Designing a minibinder against a DUF3781 domain-containing protein

A tyrosine on a loop is the landmark of this site on the target, a DUF3781 domain-containing protein. The site also takes in a helix and some strand residues, and a 67-residue minibinder meets it with two helices. Nothing here was measured: all structures and effects on binding are computed.

Target sequence: MTKMDDRIELISNLDKLHTTDLGVVRIKKNLSLDVDDVISWCREKIENQNALITRRGKNWYINIDDCEITVNAYSYTIITAHNIKN

Starting binder: NELEEKRKKLKTILNLMDNIEDYFARFLKTVKKIKKSPSKKLIEKAKTLAEDIETIRSEIISIMKQL

Predicted structure:
């Protein structure tokens, strides 16, 4: 059996997606977001068909709209998100 | 059951601790590069790595409080 598709694995576990209070503050700051639900915002970005999802070490890296979201592949903790270009 | 939930939380903590080790190693390598040839790009990379470590640490503490 071939290695599992990274996109399918991540997408099928998005109900586990979460972060800490510190994670929320940092994501809002890094992306200049003014949304009530940062986790839902990230989930929608990850579900976008244009999102490039790669597994690197212990994390998934999701690149969409010049933004990179980093998610721990075991806990599904959103570690961070930033703009990857000025 | 309660024991299996605690085992799962402990495994998650161990994974996050390994994640911190990876981030810290990357941070130290970035600091070495800054000492040789400083640049704005390298300084921002080091700052971002430090912030990511703080976020992972806060998740570990949050899970530990649930034990």
């Amino acid at each position: 059996m071939t290695k599992m598709d990274d996109r399918i694995e991540l997408i099928s576990n998005l109900d586990k997606l979460h972060t800490t209070d510190l994670g929320v503050v940092r994501i809002k700051k890094n992306l200049s977001l003014d949304v009530d639900d940062v986790i839902s915002w990230c989930r929608e970005k990850i579900e976008n068909q244009n999102a490039l999802i790669t597994r690197r070490g212990k994390n998934w890296y999701i690149n969409i709209d010049d933004c990179e979201i980093t998610v721990n592949a075991y806990s599904y903790t959103i570690i961070t998100a930033h703009n990857i270009k000025n | 059951n309660e024991l299996e939930e605690k085992r799962k939380k402990l495994k998650t903590i161990l994974n996050l601790m390994d994640n911190i080790e990876d981030y810290f190693a990357r941070f130290l390598k970035t600091v070495k590069k800054i000492k040789k040839s400083p640049s704005k790009k390298l300084i921002e990379k080091a700052k971002t790595l430090a912030e990511d470590i703080e976020t992972i640490r806060s998740e570990i503490i949050s899970i530990m409080k649930q034990l």

Initially, binder helix 1 lies against the target's Lys58, Asn59, Asn72, Tyr74 and Ser75. Helix 2 faces the target's His18, Thr20, Leu22, Arg26, Thr77, Ile79 and Thr80. Each trial makes substitutions in the baseline, the best binder so far, and is judged against it.

The first trial, D22E with T55D and E59I, weakens the predicted association. In the baseline, Asp22 forms a salt bridge with target Lys58, Thr55 rests on target Ile79, and Glu59 hydrogen-bonds to target His18 and Thr77. The variant has no reliable pose, though a carboxylate beside hydrophobic Ile79 is a plausible cost.

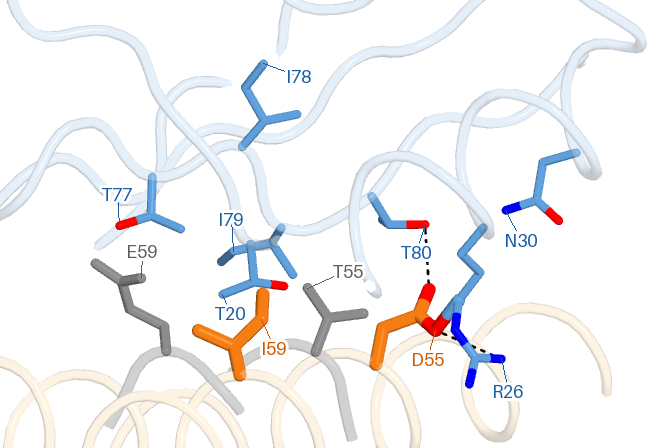
T55D and E59I near target Thr20, Thr77 and Ile79, with old side chains gray, new ones orange and target residues blue. Only one of the repeated predictions is pictured each time, with dashes for its possible hydrogen bonds; some don't hold up in repeat predictions, and the text doesn't count them.

Predicted affinity following L16A, D22Y and T55K turns out much lower. Alanine shortens the leucine that lay against target Asn72, tyrosine removes a charge paired with target Lys58, and lysine brings a charge toward target Ile79. Any of these could hurt, and the new contacts are uncertain.

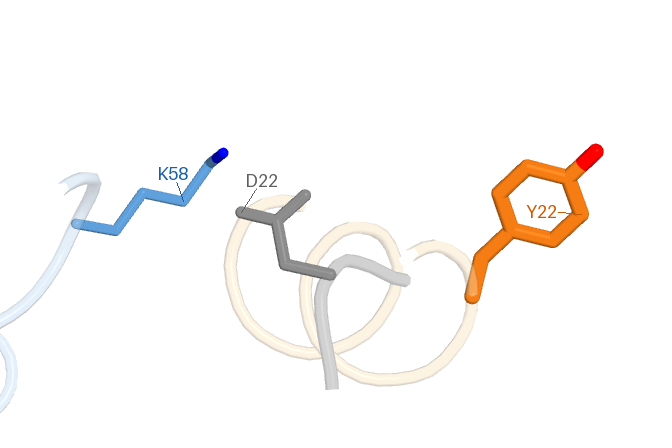
D22Y beside target Lys58, with the variant laid onto the baseline pose.

The computed effect of T55I and S58E on binding is strongly favorable, and the pair becomes the baseline. On helix 2, Thr55 touched only target Ile79, whereas Ile55 also reaches Leu22 and Arg26, suggesting a better-filled nonpolar patch. Glu58 keeps serine's hydrogen bond to target Thr20 and adds one to the backbone of Leu22, despite the like charge of target Asp21 nearby. Elsewhere, Leu16 gains contact with target Ser75, and Glu59 loses its hydrogen bond to target Thr77.

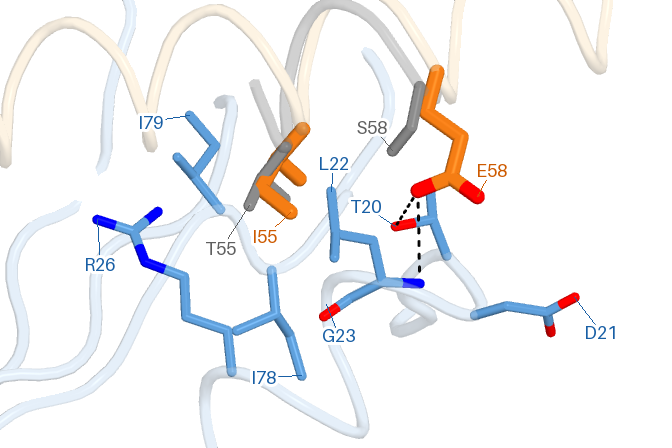
T55I and S58E among target Thr20, Asp21, Leu22, Arg26 and Ile79.

The D52L and I55A variant, modelled with the target, is seemingly a much weaker binder. Asp52 had a salt bridge to target Arg26, and both original residues touched target Ile79. No dependable pose emerges, but leucine cannot pair with a charge, and alanine probably leaves the nonpolar patch underfilled.

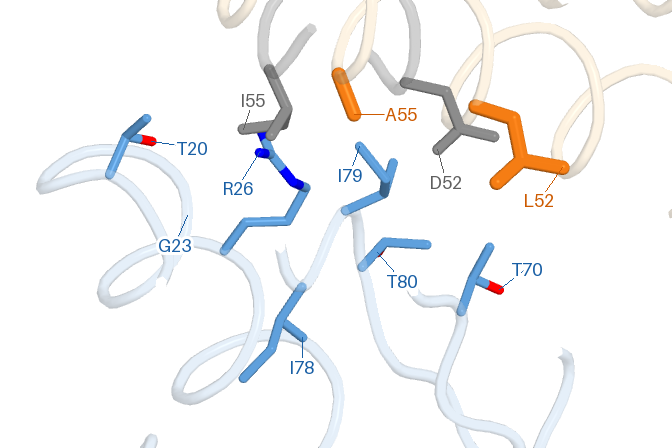
I55A and D52L near target Arg26 and Ile79.

Applied to the baseline, D18K with N19E heavily disfavors predicted binding. Both original helix 1 residues lean on target Lys58, and Asn19 hydrogen-bonds to target Asn59. The variant's placement is uncertain, but the new lysine may repel Lys58, and glutamate cannot donate a hydrogen bond as asparagine can.

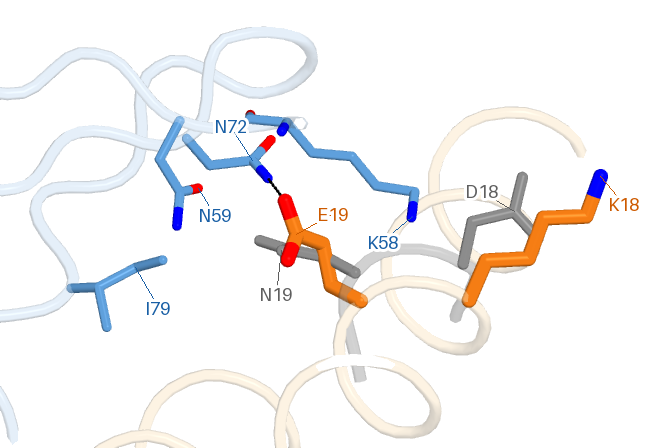
N19E and D18K near target Lys58 and Asn59.

With K11E and E58S, binding would be expected to suffer. Lys11 lay against target Tyr74, while Glu11 finds no lasting partner. Ser58 still hydrogen-bonds to target Thr20 but gives up both the packing and the backbone bond at target Leu22. Glutamate's reach may therefore matter, although the two losses cannot be separated.

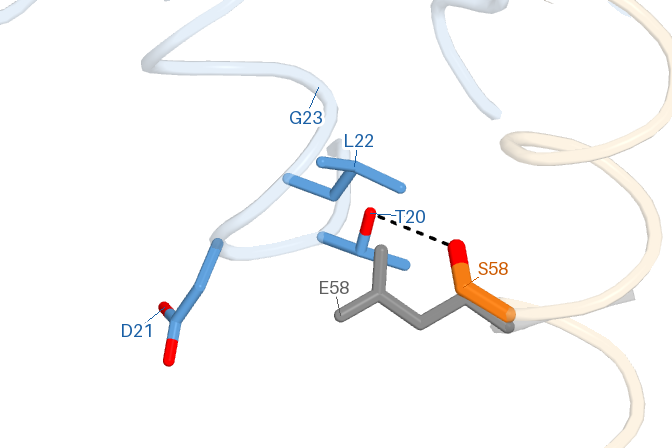
E58S beside target Thr20, Asp21 and Leu22.

Relative to the baseline, N15H with N19Y strengthens the predicted association, and both are carried forward. His15 sits against target Tyr74, as asparagine did. Tyr19 keeps the contact with target Lys58 and the hydrogen bond to Asn59, and now also packs against target Asn59 and Ile79. Its ring plausibly buries more surface while preserving a polar link. Some packing is lost: Thr12 on target Tyr74, Leu16 on target Asn72, and Asp18 on target Lys58.

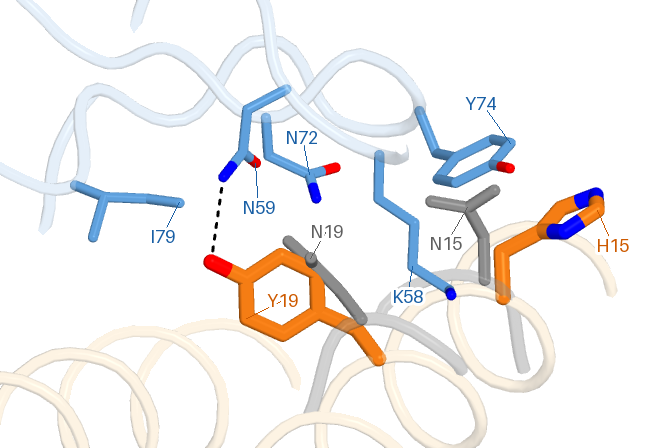
N19Y and N15H with target Lys58, Asn59, Tyr74 and Ile79.

Computed affinity after D22E and I56L comes out far lower. Asp22 pairs with target Lys58, and Ile56 rests on target Ile79. Both substitutions conserve chemistry, yet the variant cannot be placed reliably. Shape may matter, but the contacts do not explain so large a drop.

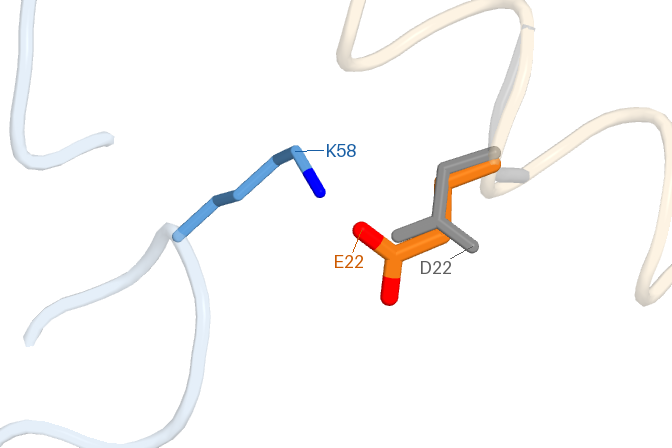
D22E beside target Lys58, overlaid on the baseline pose.

The modelled effect of T48D and E59A on binding is severely detrimental. Thr48 hydrogen-bonds to target Arg26 through its backbone, which aspartate could in principle still do. Glu59 lies against target His18 and Thr77, probably beyond alanine's reach, though there is no trustworthy pose to confirm this.

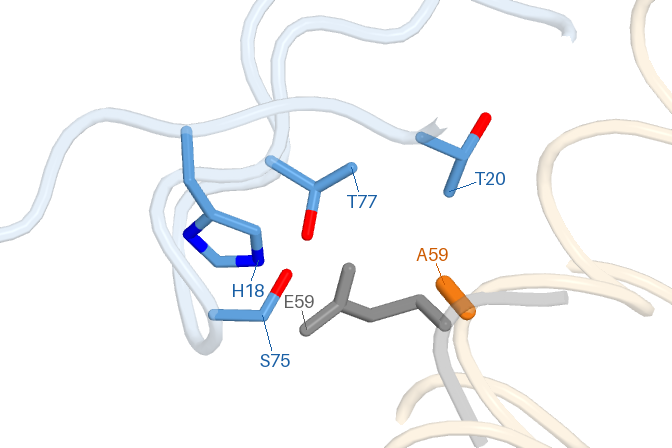
E59A near target His18, Thr20 and Thr77.

Modelled in complex, the L16S and E58Y variant looks like a far weaker binder, with no settled placement. Serine offers target Ser75 less surface than leucine did. Tyrosine is probably a poor replacement for Glu58, whose carboxylate can accept hydrogen bonds from both target Thr20 and the Leu22 backbone.

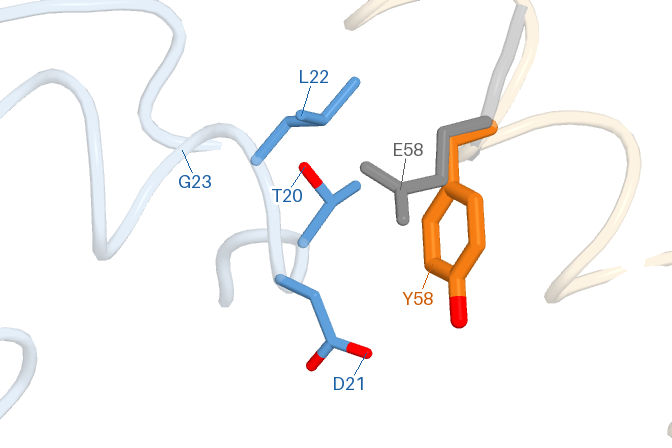
E58Y near target Thr20, Asp21 and Leu22, overlaid on the baseline pose.

Introduced into the baseline, E58T and E59Y strongly disfavor computed binding. Threonine may be too short to reach the backbone of target Leu22, and tyrosine puts a bulky ring where Glu59 met target His18 and Thr77. Both readings rest on the old contacts, since the new ones are unresolved.

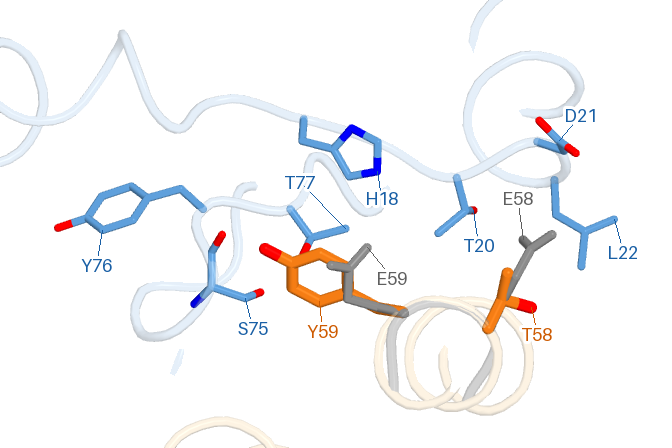
E59Y and E58T near target His18, Thr20, Leu22 and Thr77, overlaid on the baseline pose.

If D18G, D22E and I55T were made, binding is predicted to be badly compromised. Both aspartates form salt bridges with target Lys58 in this baseline. Glycine removes one and may loosen helix 1, while threonine offers less hydrocarbon to target Leu22 and Ile79. No clear binding arrangement emerges.

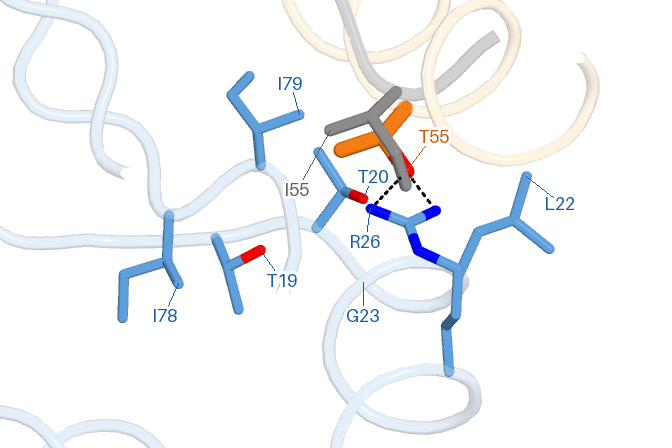
I55T among target Leu22, Arg26 and Ile79.

Compared with the baseline, H15Q, I55D and E58S greatly weaken the modelled association. The ring against target Tyr74 goes, a charge replaces the isoleucine between target Leu22 and Ile79, and serine probably forfeits the Leu22 backbone bond again. With the pose in doubt, the costs cannot be apportioned.

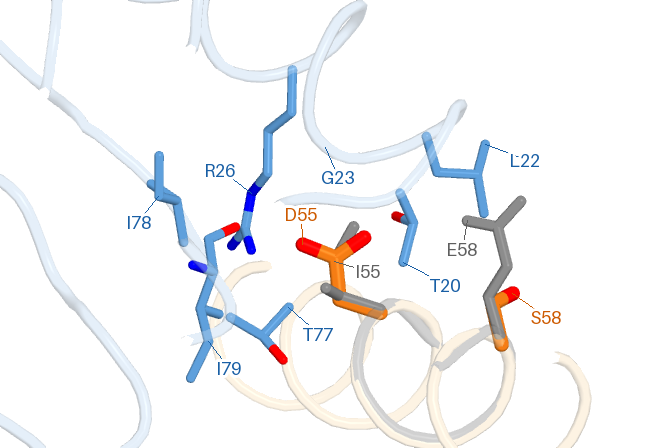
I55D and E58S near target Thr20, Leu22 and Ile79, overlaid on the baseline pose.

Expected affinity following Y19F and D22Q is much lower. Phenylalanine keeps the ring but lacks the hydroxyl for bonding to target Asn59, and glutamine lacks the charge that paired with target Lys58. The variant has no convincing pose, and either polar loss could be responsible.

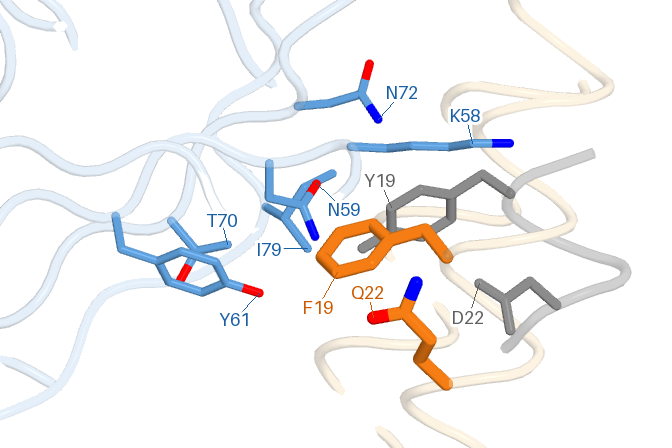
Y19F and D22Q near target Lys58, Asn59 and Ile79.

The predicted effect of T12I, F24Y and S62N on binding is favorable, so all three join the baseline. Ile12 touches target Ser75 as threonine did, position 24 on helix 1 has no persistent target contact before or after, and Asn62 on helix 2 only grazes target Thr20. Meanwhile, Ile55 regains contact with target Arg26, and Glu59 with target Thr20. The helices may seat better, but the substituted residues' own contacts explain little.

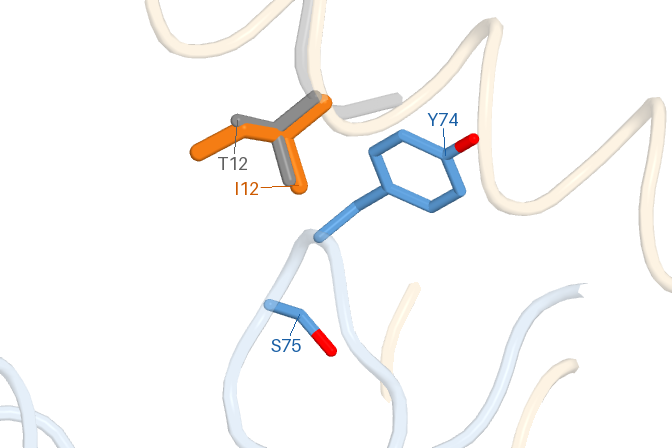
T12I beside target Tyr74 and Ser75.

The modelled E54W and E59S variant appears to bind far more weakly. On helix 2, Glu54 rests against target Leu22, and Glu59 now hydrogen-bonds to target His18 and Thr77. Tryptophan may crowd its neighbors and serine may fall short of those partners, though the new geometry is uncertain.

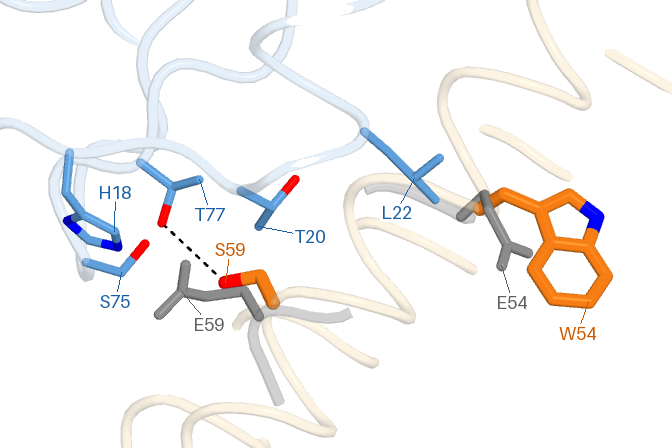
E59S and E54W near target His18, Leu22 and Thr77.

Applied together, D22E, T48Q and D52M sharply disfavor predicted binding. Glu22 retains the salt bridge to target Lys58, while Gln48 loses threonine's faint contact with target Arg26. Met52 still touches target Ile79 but lacks aspartate's bridge to Arg26. Binder Glu51 trades its own bridge to that arginine for simple packing, Glu54 gains one, and Ile55 loses touch with it. Ile12 also leaves target Ser75. A disturbed network around Arg26 is a reasonable explanation.

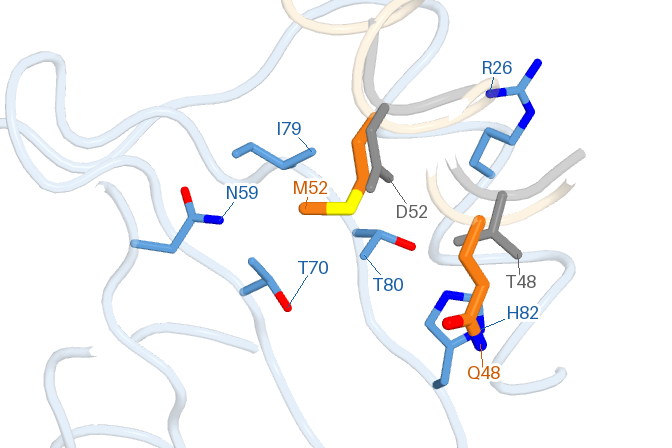
D52M and T48Q near target Arg26 and Ile79.

With L16W and I55Y, binding would be expected to deteriorate greatly. Large aromatics replace the leucine against target Ser75 and the isoleucine among target Leu22, Arg26 and Ile79. They may not fit, although no firm pose is available to show a clash.

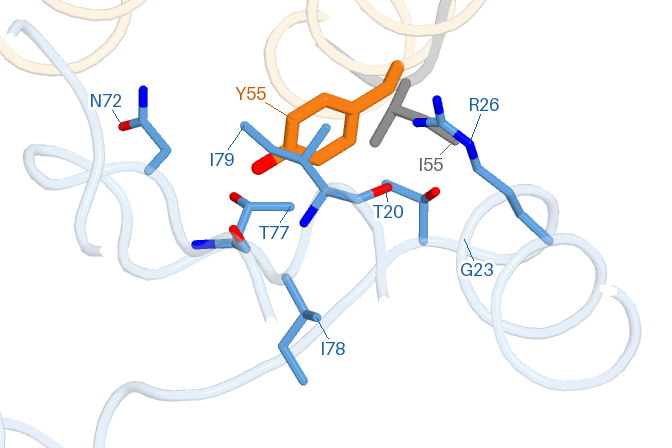
I55Y near target Gly23, Arg26 and Ile79, overlaid on the baseline pose.

The best design overall carries T12I, N15H, N19Y, F24Y, T55I, S58E and S62N. It is predicted to bind far better than the start, and its interface is modelled with confidence.

Final binder: NELEEKRKKLKIILHLMDYIEDYYARFLKTVKKIKKSPSKKLIEKAKTLAEDIEIIREEIINIMKQL

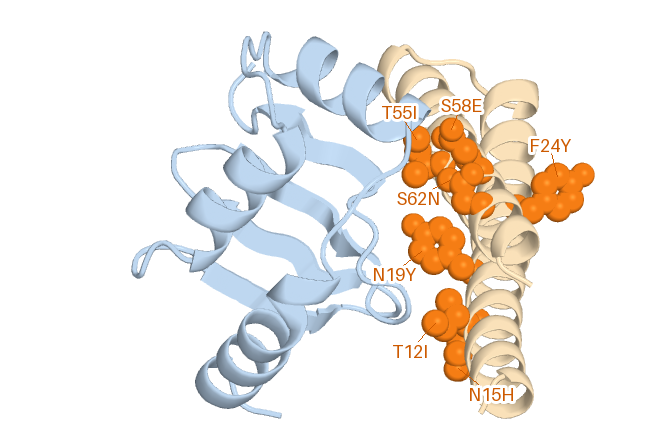
The whole final complex, with the target pale blue, the binder pale orange and side chains that differ from the start as orange spheres.

The predictions favor a binder that surrounds target Ile79 with nonpolar surface and places polar partners around it. That means isoleucine at binder positions 55 and 56, and tyrosine at 19, which reaches Ile79 while hydrogen-bonding to target Asn59, as binder Tyr23 also does. Along helix 1, His15 covers target Tyr74, and the aliphatic Ile12 and Leu16 cover target Ser75.

They also favor acidic side chains: Asp18 and Asp22 for target Lys58, Glu51 and Asp52 for target Arg26, Glu58 for target Thr20 and the Leu22 backbone, and Glu59 for target His18 and Thr77. They argue against small, polar, charged or aromatic residues at 55, nonpolar ones at 52, and shorter or aromatic replacements at 58 and 59. Even glutamate at 22 appears only in variants predicted to be weaker. Because every substitution came with others, these preferences are best supported as combinations.